# Edits to a nanobody designed against ribosomal protein uS15

The target was small ribosomal subunit protein uS15 from *Chlamydia abortus*.

Target sequence: MSLDKGTKEEITKKFQLHEKDTGSADVQIAILTEHITELKEHLKRSPKDQNSRLALLKLVGQRRKLLEYLNSTDTERYKNLISRLNLRK

Starting nanobody, numbered sequentially along the chain: EVQLVESGGGLVKPGGSLRLSCAASGFAAHKFMKFWFRQAPGKEREFVSAIGVTGPNFYADSVKGRFTISRDNAKNSLYLQMNSLRAEDTAVYYCVTRTTKSQGPRYYWGQGTLVTVSS

This is the structural model for those sequences.
């Protein structure tokens, strides 16, 4: 069975989450953090995978921007999130 | 081949409680972040709750204090305890998981279970 491009994109959109679908910055940062961890572990096993390395850099940048936003708008929520995700020691 | 099956929905009066379950098969569910979403008739899907691989829980502001997400890794199951239910909680509730294996991030959705909160 083959899927054409339009049908494939429709299925992908139906089952994908966009950043706004998850609501708050907290959840977006948590999702990014788990994805970053998985890419780092993957890259330890496959250090020549340049596509995954590029994806990792994008995710780290996205998470940094969200963390800066959260810290500037709600410092207590930022501190709580950092502790819960073990992002700052 | 990932399958998620929700159960536990039904009709309940305002102020009542329900416990939703989600049985996962076709993968090791404990390795991935899991979510509950809901969709009321005529509305867009709405985030309800999430649980991370290492245990941190997240809730939409509208359900904080009333809903509790949990997991049982031995049973490969996800739960949502819903207390103090209100009419606005009426929706189809979906169990969702995210994977990041070989094809990048993908989200898998169950078929949904209907929760109706009515007098």
């Amino acid at each position: 069975m083959s899927l054409d491009k339009g049908t494939k994109e429709e299925i992908t959109k139906k089952f994908q989450l966009h950043e706004k679908d998850t609501g708050s910055a907290d959840v977006q940062i948590a999702i990014l953090t788990e994805h970053i961890t998985e890419l780092k572990e993957h890259l330890k096993r496959s250090p020549k995978d340049q596509n995954s390395r590029l994806a990792l850099l994008k995710l780290v940048g996205q998470r940094r921007k969200l963390l800066e936003y959260l810290n500037s708008t709600d410092t207590e929520r930022y501190k709580n999130l950092i502790s819960r995700l073990n992002l700052r020691k | 081949e990932v399958q998620l099956v929700e159960s536990g929905g039904g009709l309940v009066k305002p102020g009542g409680s329900l416990r939703l379950s989600c049985a996962a098969s076709g993968f090791a569910a404990h390795k991935f972040m899991k979510f509950w979403f809901r969709q009321a008739p005529g509305k867009e899907r709405e985030f309800v709750s999430a649980i991370g691989v290492t245990g941190p829980n997240f809730y939409a502001d509208s359900v904080k204090g009333r809903f509790t997400i949990s997991r049982d890794n031995a049973k490969n199951s996800l739960y949502l305890q819903m207390n103090s239910l209100r009419a606005e909680d009426t929706a189809v509730y979906y169990c969702v998981t995210r994977t990041t294996k070989s094809q990048g991030p993908r989200y898998y959705w169950g078929q949904g279970t209907l929760v109706t909160v009515s007098s």

All structures and binding outcomes described here were predicted by computation, and none came from an experiment.

## The binder's CDR2 and CDR3 loops

The binder was modified through G52M+P105Q, and its predicted affinity rose above that of the starting design, which could not be placed reliably on the target. In the variant, M52 in CDR2 lay against target A30 and E34, while Q105 in CDR3 packed against target H35 and hydrogen-bonded to it. Methionine offers nonpolar surface that glycine lacks, and glutamine a polar group that proline lacks, so either edit may have helped. This variant became the current lead.

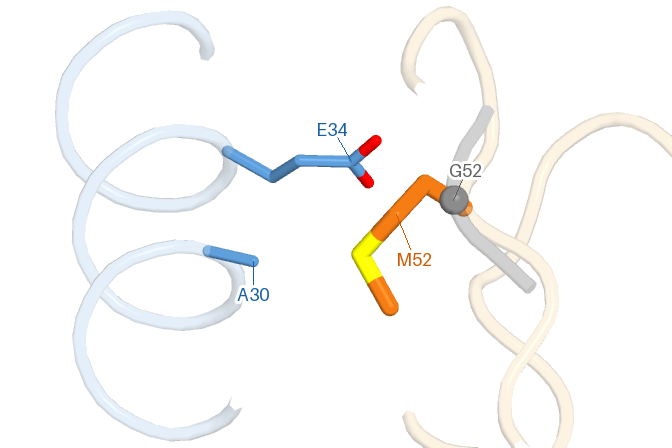
G52M is shown with target A30 and E34, with the old side chain in gray, the new one in orange and target residues in blue. These views use one predicted model apiece and draw its polar contacts as dashes; a bond that most other predictions lack is treated as absent in the text.

Predicted affinity after T100F+K101E stood above that of the current lead. In CDR3, T100 had hydrogen-bonded to target E38, whereas F100 rested on both H35 and E38, plausibly because a broad ring covers more of the helix. Binder K101 had grazed target H35, and E101 made no lasting contact. The pose shifted, costing binder T54 a backbone hydrogen bond to target E34 but bringing binder M33, F35 and M52 onto target A30, L17 and L85, respectively. Both edits were carried forward, their separate contributions unknown.

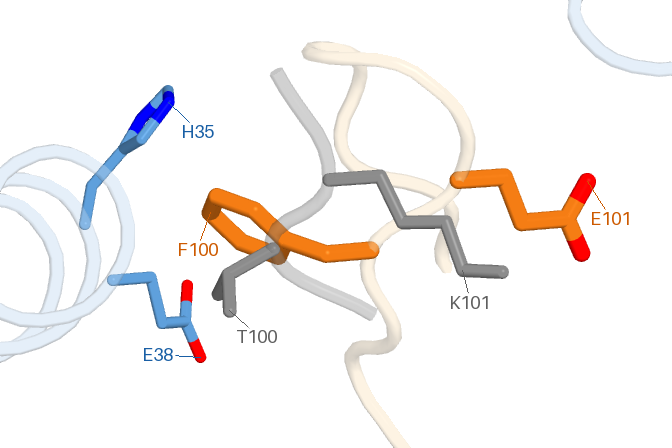
T100F+K101E is shown with target H35 and E38.

For T54S+Q103A, the predicted outcome was a probable loss of affinity. Binder position 54 in CDR2 only brushed target E34 with either side chain, and position 103 in CDR3 had no stable partner, so local contacts did not explain the result. In the shifted pose, binder F35 and F37 left target L17. Neither edit was kept.

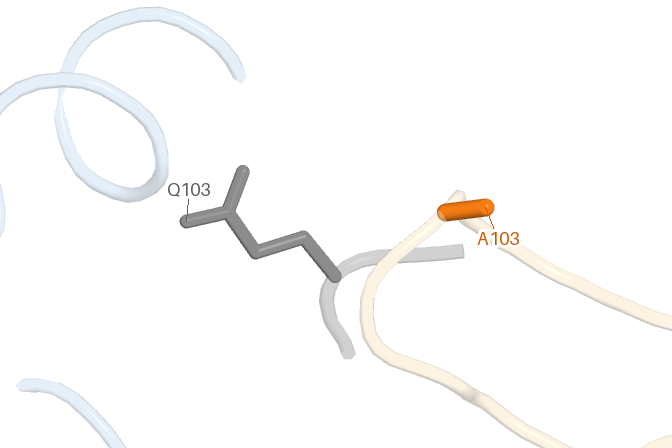
Q103A is shown with the old binder overlaid on the new pose and no target residue near enough to draw.

Owing to F58I+Y107V, the modelled complex weakened greatly. F58 in CDR2 had covered target D26, V27, A30 and L81, and Y107 in CDR3 had lain against target loop residues Q16 and L17. The variant had no reliable pose. Smaller, branched side chains probably could not replace one or both rings, and the edits were discarded.

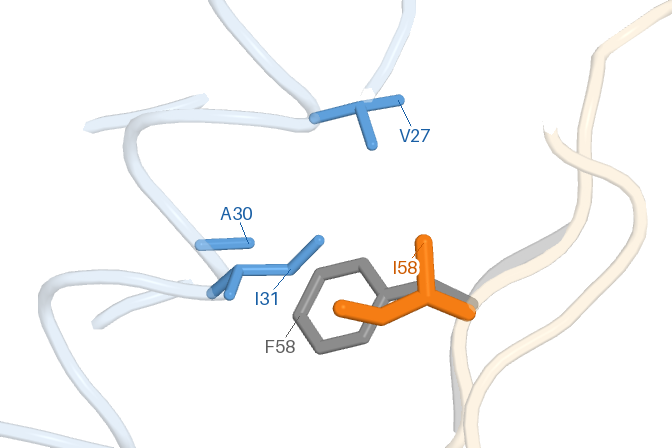
F58I is shown with target V27, A30 and I31, with the old binder overlaid on the new pose.

## Along CDR3

The edit modelled next was R106I, and it appeared to leave binding essentially unaffected. Binder R106 had only skimmed target I11 and K14, and I106 found no steady partner, suggesting that this side chain contributed little. Binder V53 lost its backbone hydrogen bond to target E34 without evident cost. The current lead retained R106.

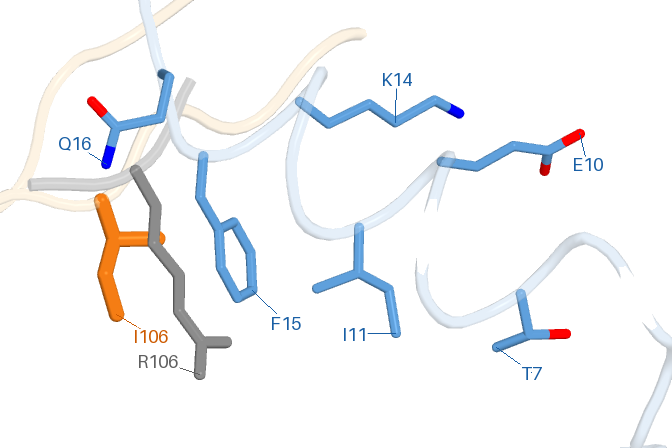
R106I is shown with target T7, E10, I11, K14, F15 and Q16.

After E101V, the binder was predicted to roughly match the current lead in affinity. Neither side chain engaged the target steadily, so the negative charge seemed dispensable. Binder F35 and F37 moved from target L17 to I11, indicating that their packing could rearrange without a net penalty. The edit was not adopted.

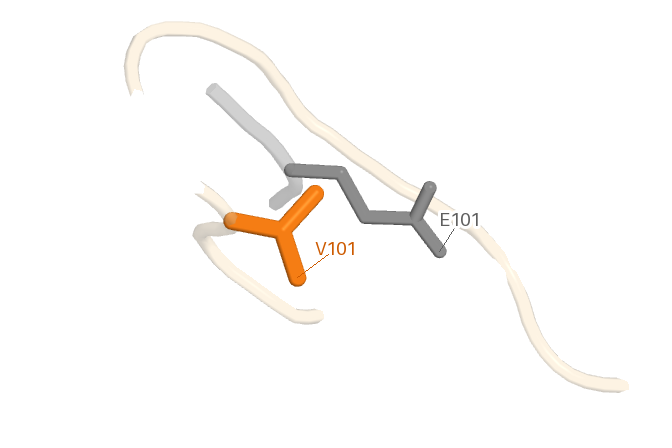
E101V is shown with no target residue near enough to draw.

When the binder was modified through Q105M+Y107K, its predicted affinity fell. Binder M105 kept the contact with target H35 and added L39, but K107 lost the packing that tyrosine had made on target Q16 and L17, and the pose shifted. Losing that ring was a plausible cause, consistent with F58I+Y107V, although neither variant isolated it. Both edits were dropped.

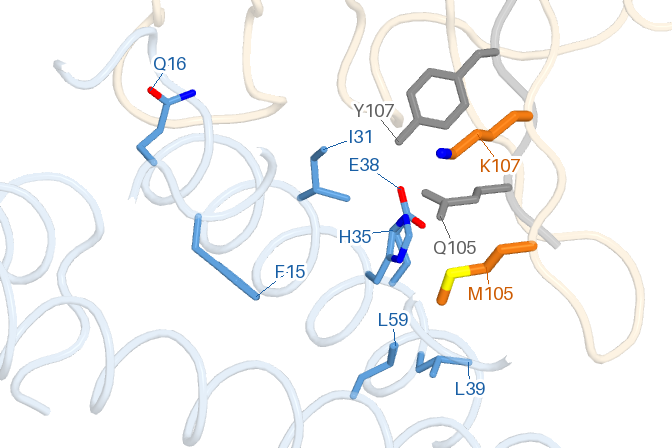
Q105M+Y107K is shown with target residues including Q16, H35 and L39.

## CDR2 and the ends of CDR3

Computed affinity after P56I stood slightly above that of the current lead. Both side chains at this CDR2 position lay against target R84 and L85, so the small gain involved no new partner there. Isoleucine may have fitted the leucine and the arginine's aliphatic stem better, or removing proline may have let the loop settle as the pose shifted. P56I joined the current lead.

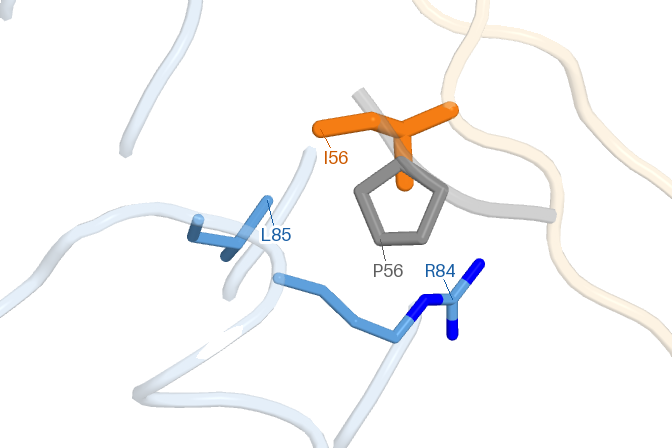
P56I is shown with target R84 and L85.

For R98N+Y108H, the prediction was essentially no change in affinity. R98 in CDR3 had hydrogen-bonded to the backbone of target I31, which the shorter N98 scarcely reached. Binder position 108 had no stable contact in either form. New interactions in the shifted pose, including a hydrogen bond from binder Q105 to target H35, may have compensated. Neither edit was retained.

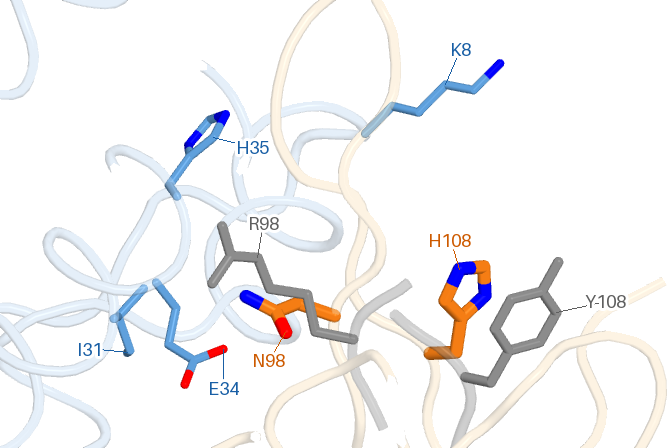
R98N+Y108H is shown with target K8, I31, E34 and H35.

Owing to F58W+Y108E, the complex was predicted to weaken. Binder W58 kept phenylalanine's partners and also reached target R84, while position 108 remained unengaged. However, binder M33 came off target A30, binder I56 left target L85, and the salt bridge from binder D61 to target R77 broke. The larger ring may have displaced its neighbours, though an effect of the new charge could not be excluded. The current lead was unchanged.

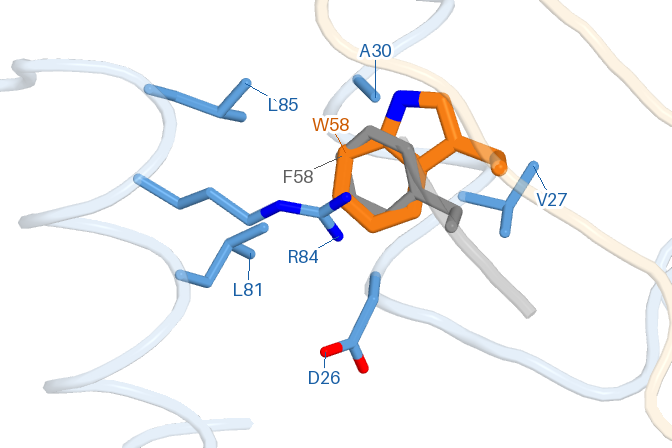
F58W is shown with target D26, V27, A30, L81, R84 and L85.

## CDR1 and CDR2 around target E34

M33W was modelled alone, and it appeared to impair binding. In CDR1, tryptophan touched target A30, I31 and E34, just as methionine had. Nearby, binder M52 lost target A30, and binder V53 lost both its packing and its backbone hydrogen bond with target E34. The rigid, bulky ring probably fitted this shared surface less well than a flexible chain. M33 was retained.

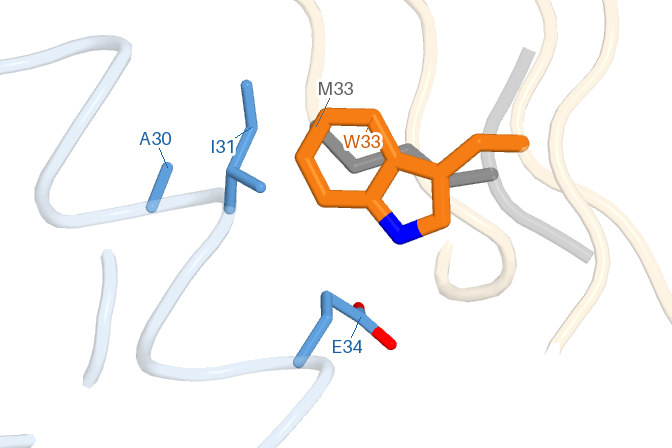
M33W is shown with target A30, I31 and E34.

After T54S+N57T, the binder showed about the same computed affinity as the current lead. Binder position 54 still only brushed target E34. Position 57 kept its backbone hydrogen bond to target R84, a bond that need not depend on the side chain. The tolerance of T54S here hinted that Q103A lay behind the earlier probable loss, without establishing it. Neither edit was carried forward.

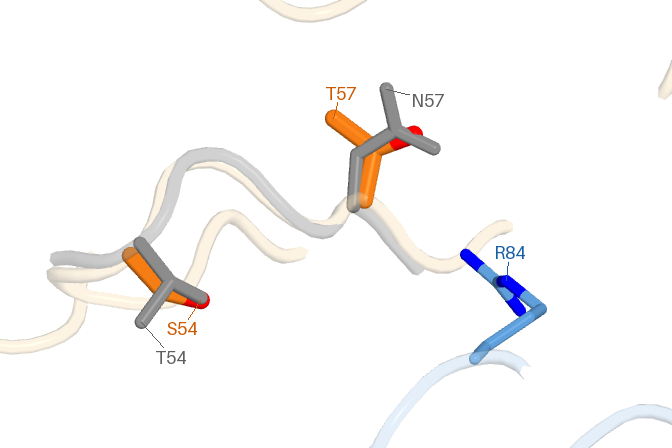
T54S+N57T is shown with target R84.

With the binder modified through M33V+M52Y, predicted affinity fell. Binder V33 packed against target E34 and made a backbone hydrogen bond to it, but no longer reached A30 or I31. Binder Y52 kept target A30, exchanged E34 and L85 for V27, and hydrogen-bonded to E19. The binder adopted a different pose, suggesting that one or both methionines had supported the previous arrangement. The variant was set aside.

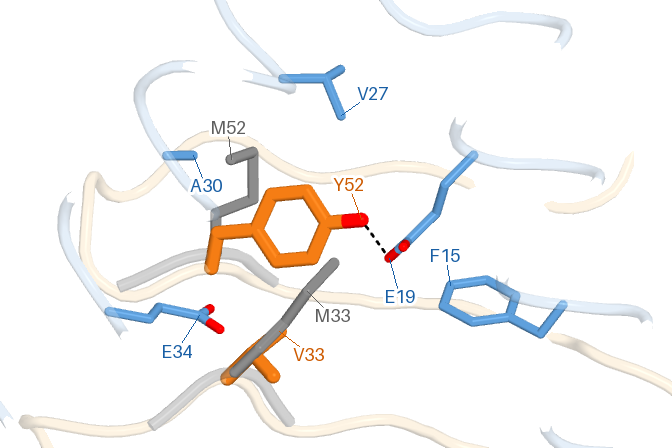
M33V+M52Y is shown with target F15, E19, V27, A30 and E34, with the old binder overlaid on the new pose.

## The middle of CDR3

Predicted affinity after S102G stood above that of the current lead. Neither residue contacted the target steadily, so the effect was probably indirect. As the pose shifted, binder Q103 gained a backbone hydrogen bond to target H35 and packed against N51, and binder framework residue W109 met target K14. Glycine may have allowed a loop conformation less accessible to serine. The edit was kept.

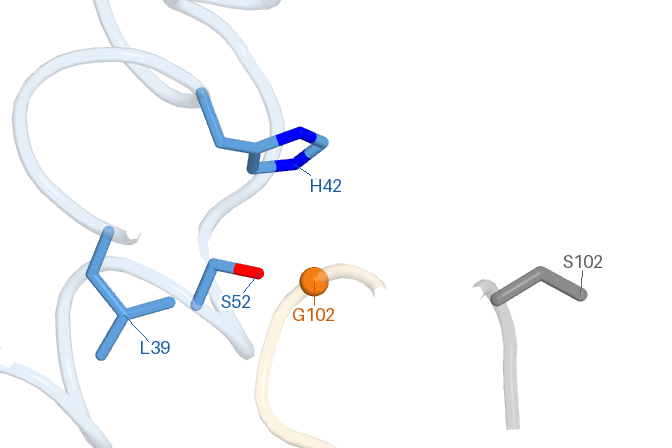
S102G is shown with target L39, H42 and S52, with the old binder overlaid on the new pose.

## The whole interface

The best design overall carried G52M+P56I+T100F+K101E+S102G+P105Q. It was predicted to bind far better than the starting design, and its interface was modelled with moderate confidence.

Final sequence: EVQLVESGGGLVKPGGSLRLSCAASGFAAHKFMKFWFRQAPGKEREFVSAIMVTGINFYADSVKGRFTISRDNAKNSLYLQMNSLRAEDTAVYYCVTRTFEGQGQRYYWGQGTLVTVSS

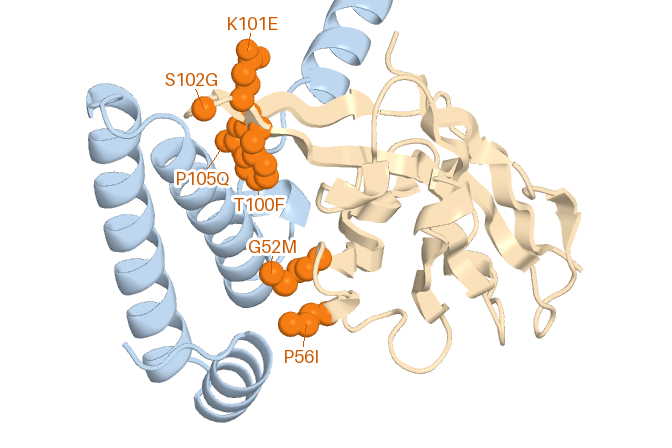
The final complex is shown with the target in pale blue, the binder in pale orange and side chains that differ from the start as orange spheres.

The predictions favored hydrophobic coverage of the target's helices: flexible methionines at binder positions 33 and 52 around target A30 and E34, phenylalanine at 58 against V27, A30 and L81, and, slightly, isoleucine at 56 against R84 and L85. In CDR3, they favored aromatic F100 and polar Q105 at target H35, glycine at 102, and the Y107 ring on target L17. Of these preferences, only those at 33, 56 and 102 were supported by single edits.

Backbone hydrogen bonds from binder V53 and N57 reached target E34 and R84, respectively. The unedited framework added packing through F37, F47 and W109, and salt bridges from R45 and D61 to target D21 and R77.

Swapping peripheral charges at binder 101 or 106 for hydrophobic side chains brought no predicted benefit. The models argued against tryptophan at 33, and against the paired edits that replaced F58, Y107 or both interface methionines. They favored side chains that covered this target's surface while leaving their neighbours' contacts in place.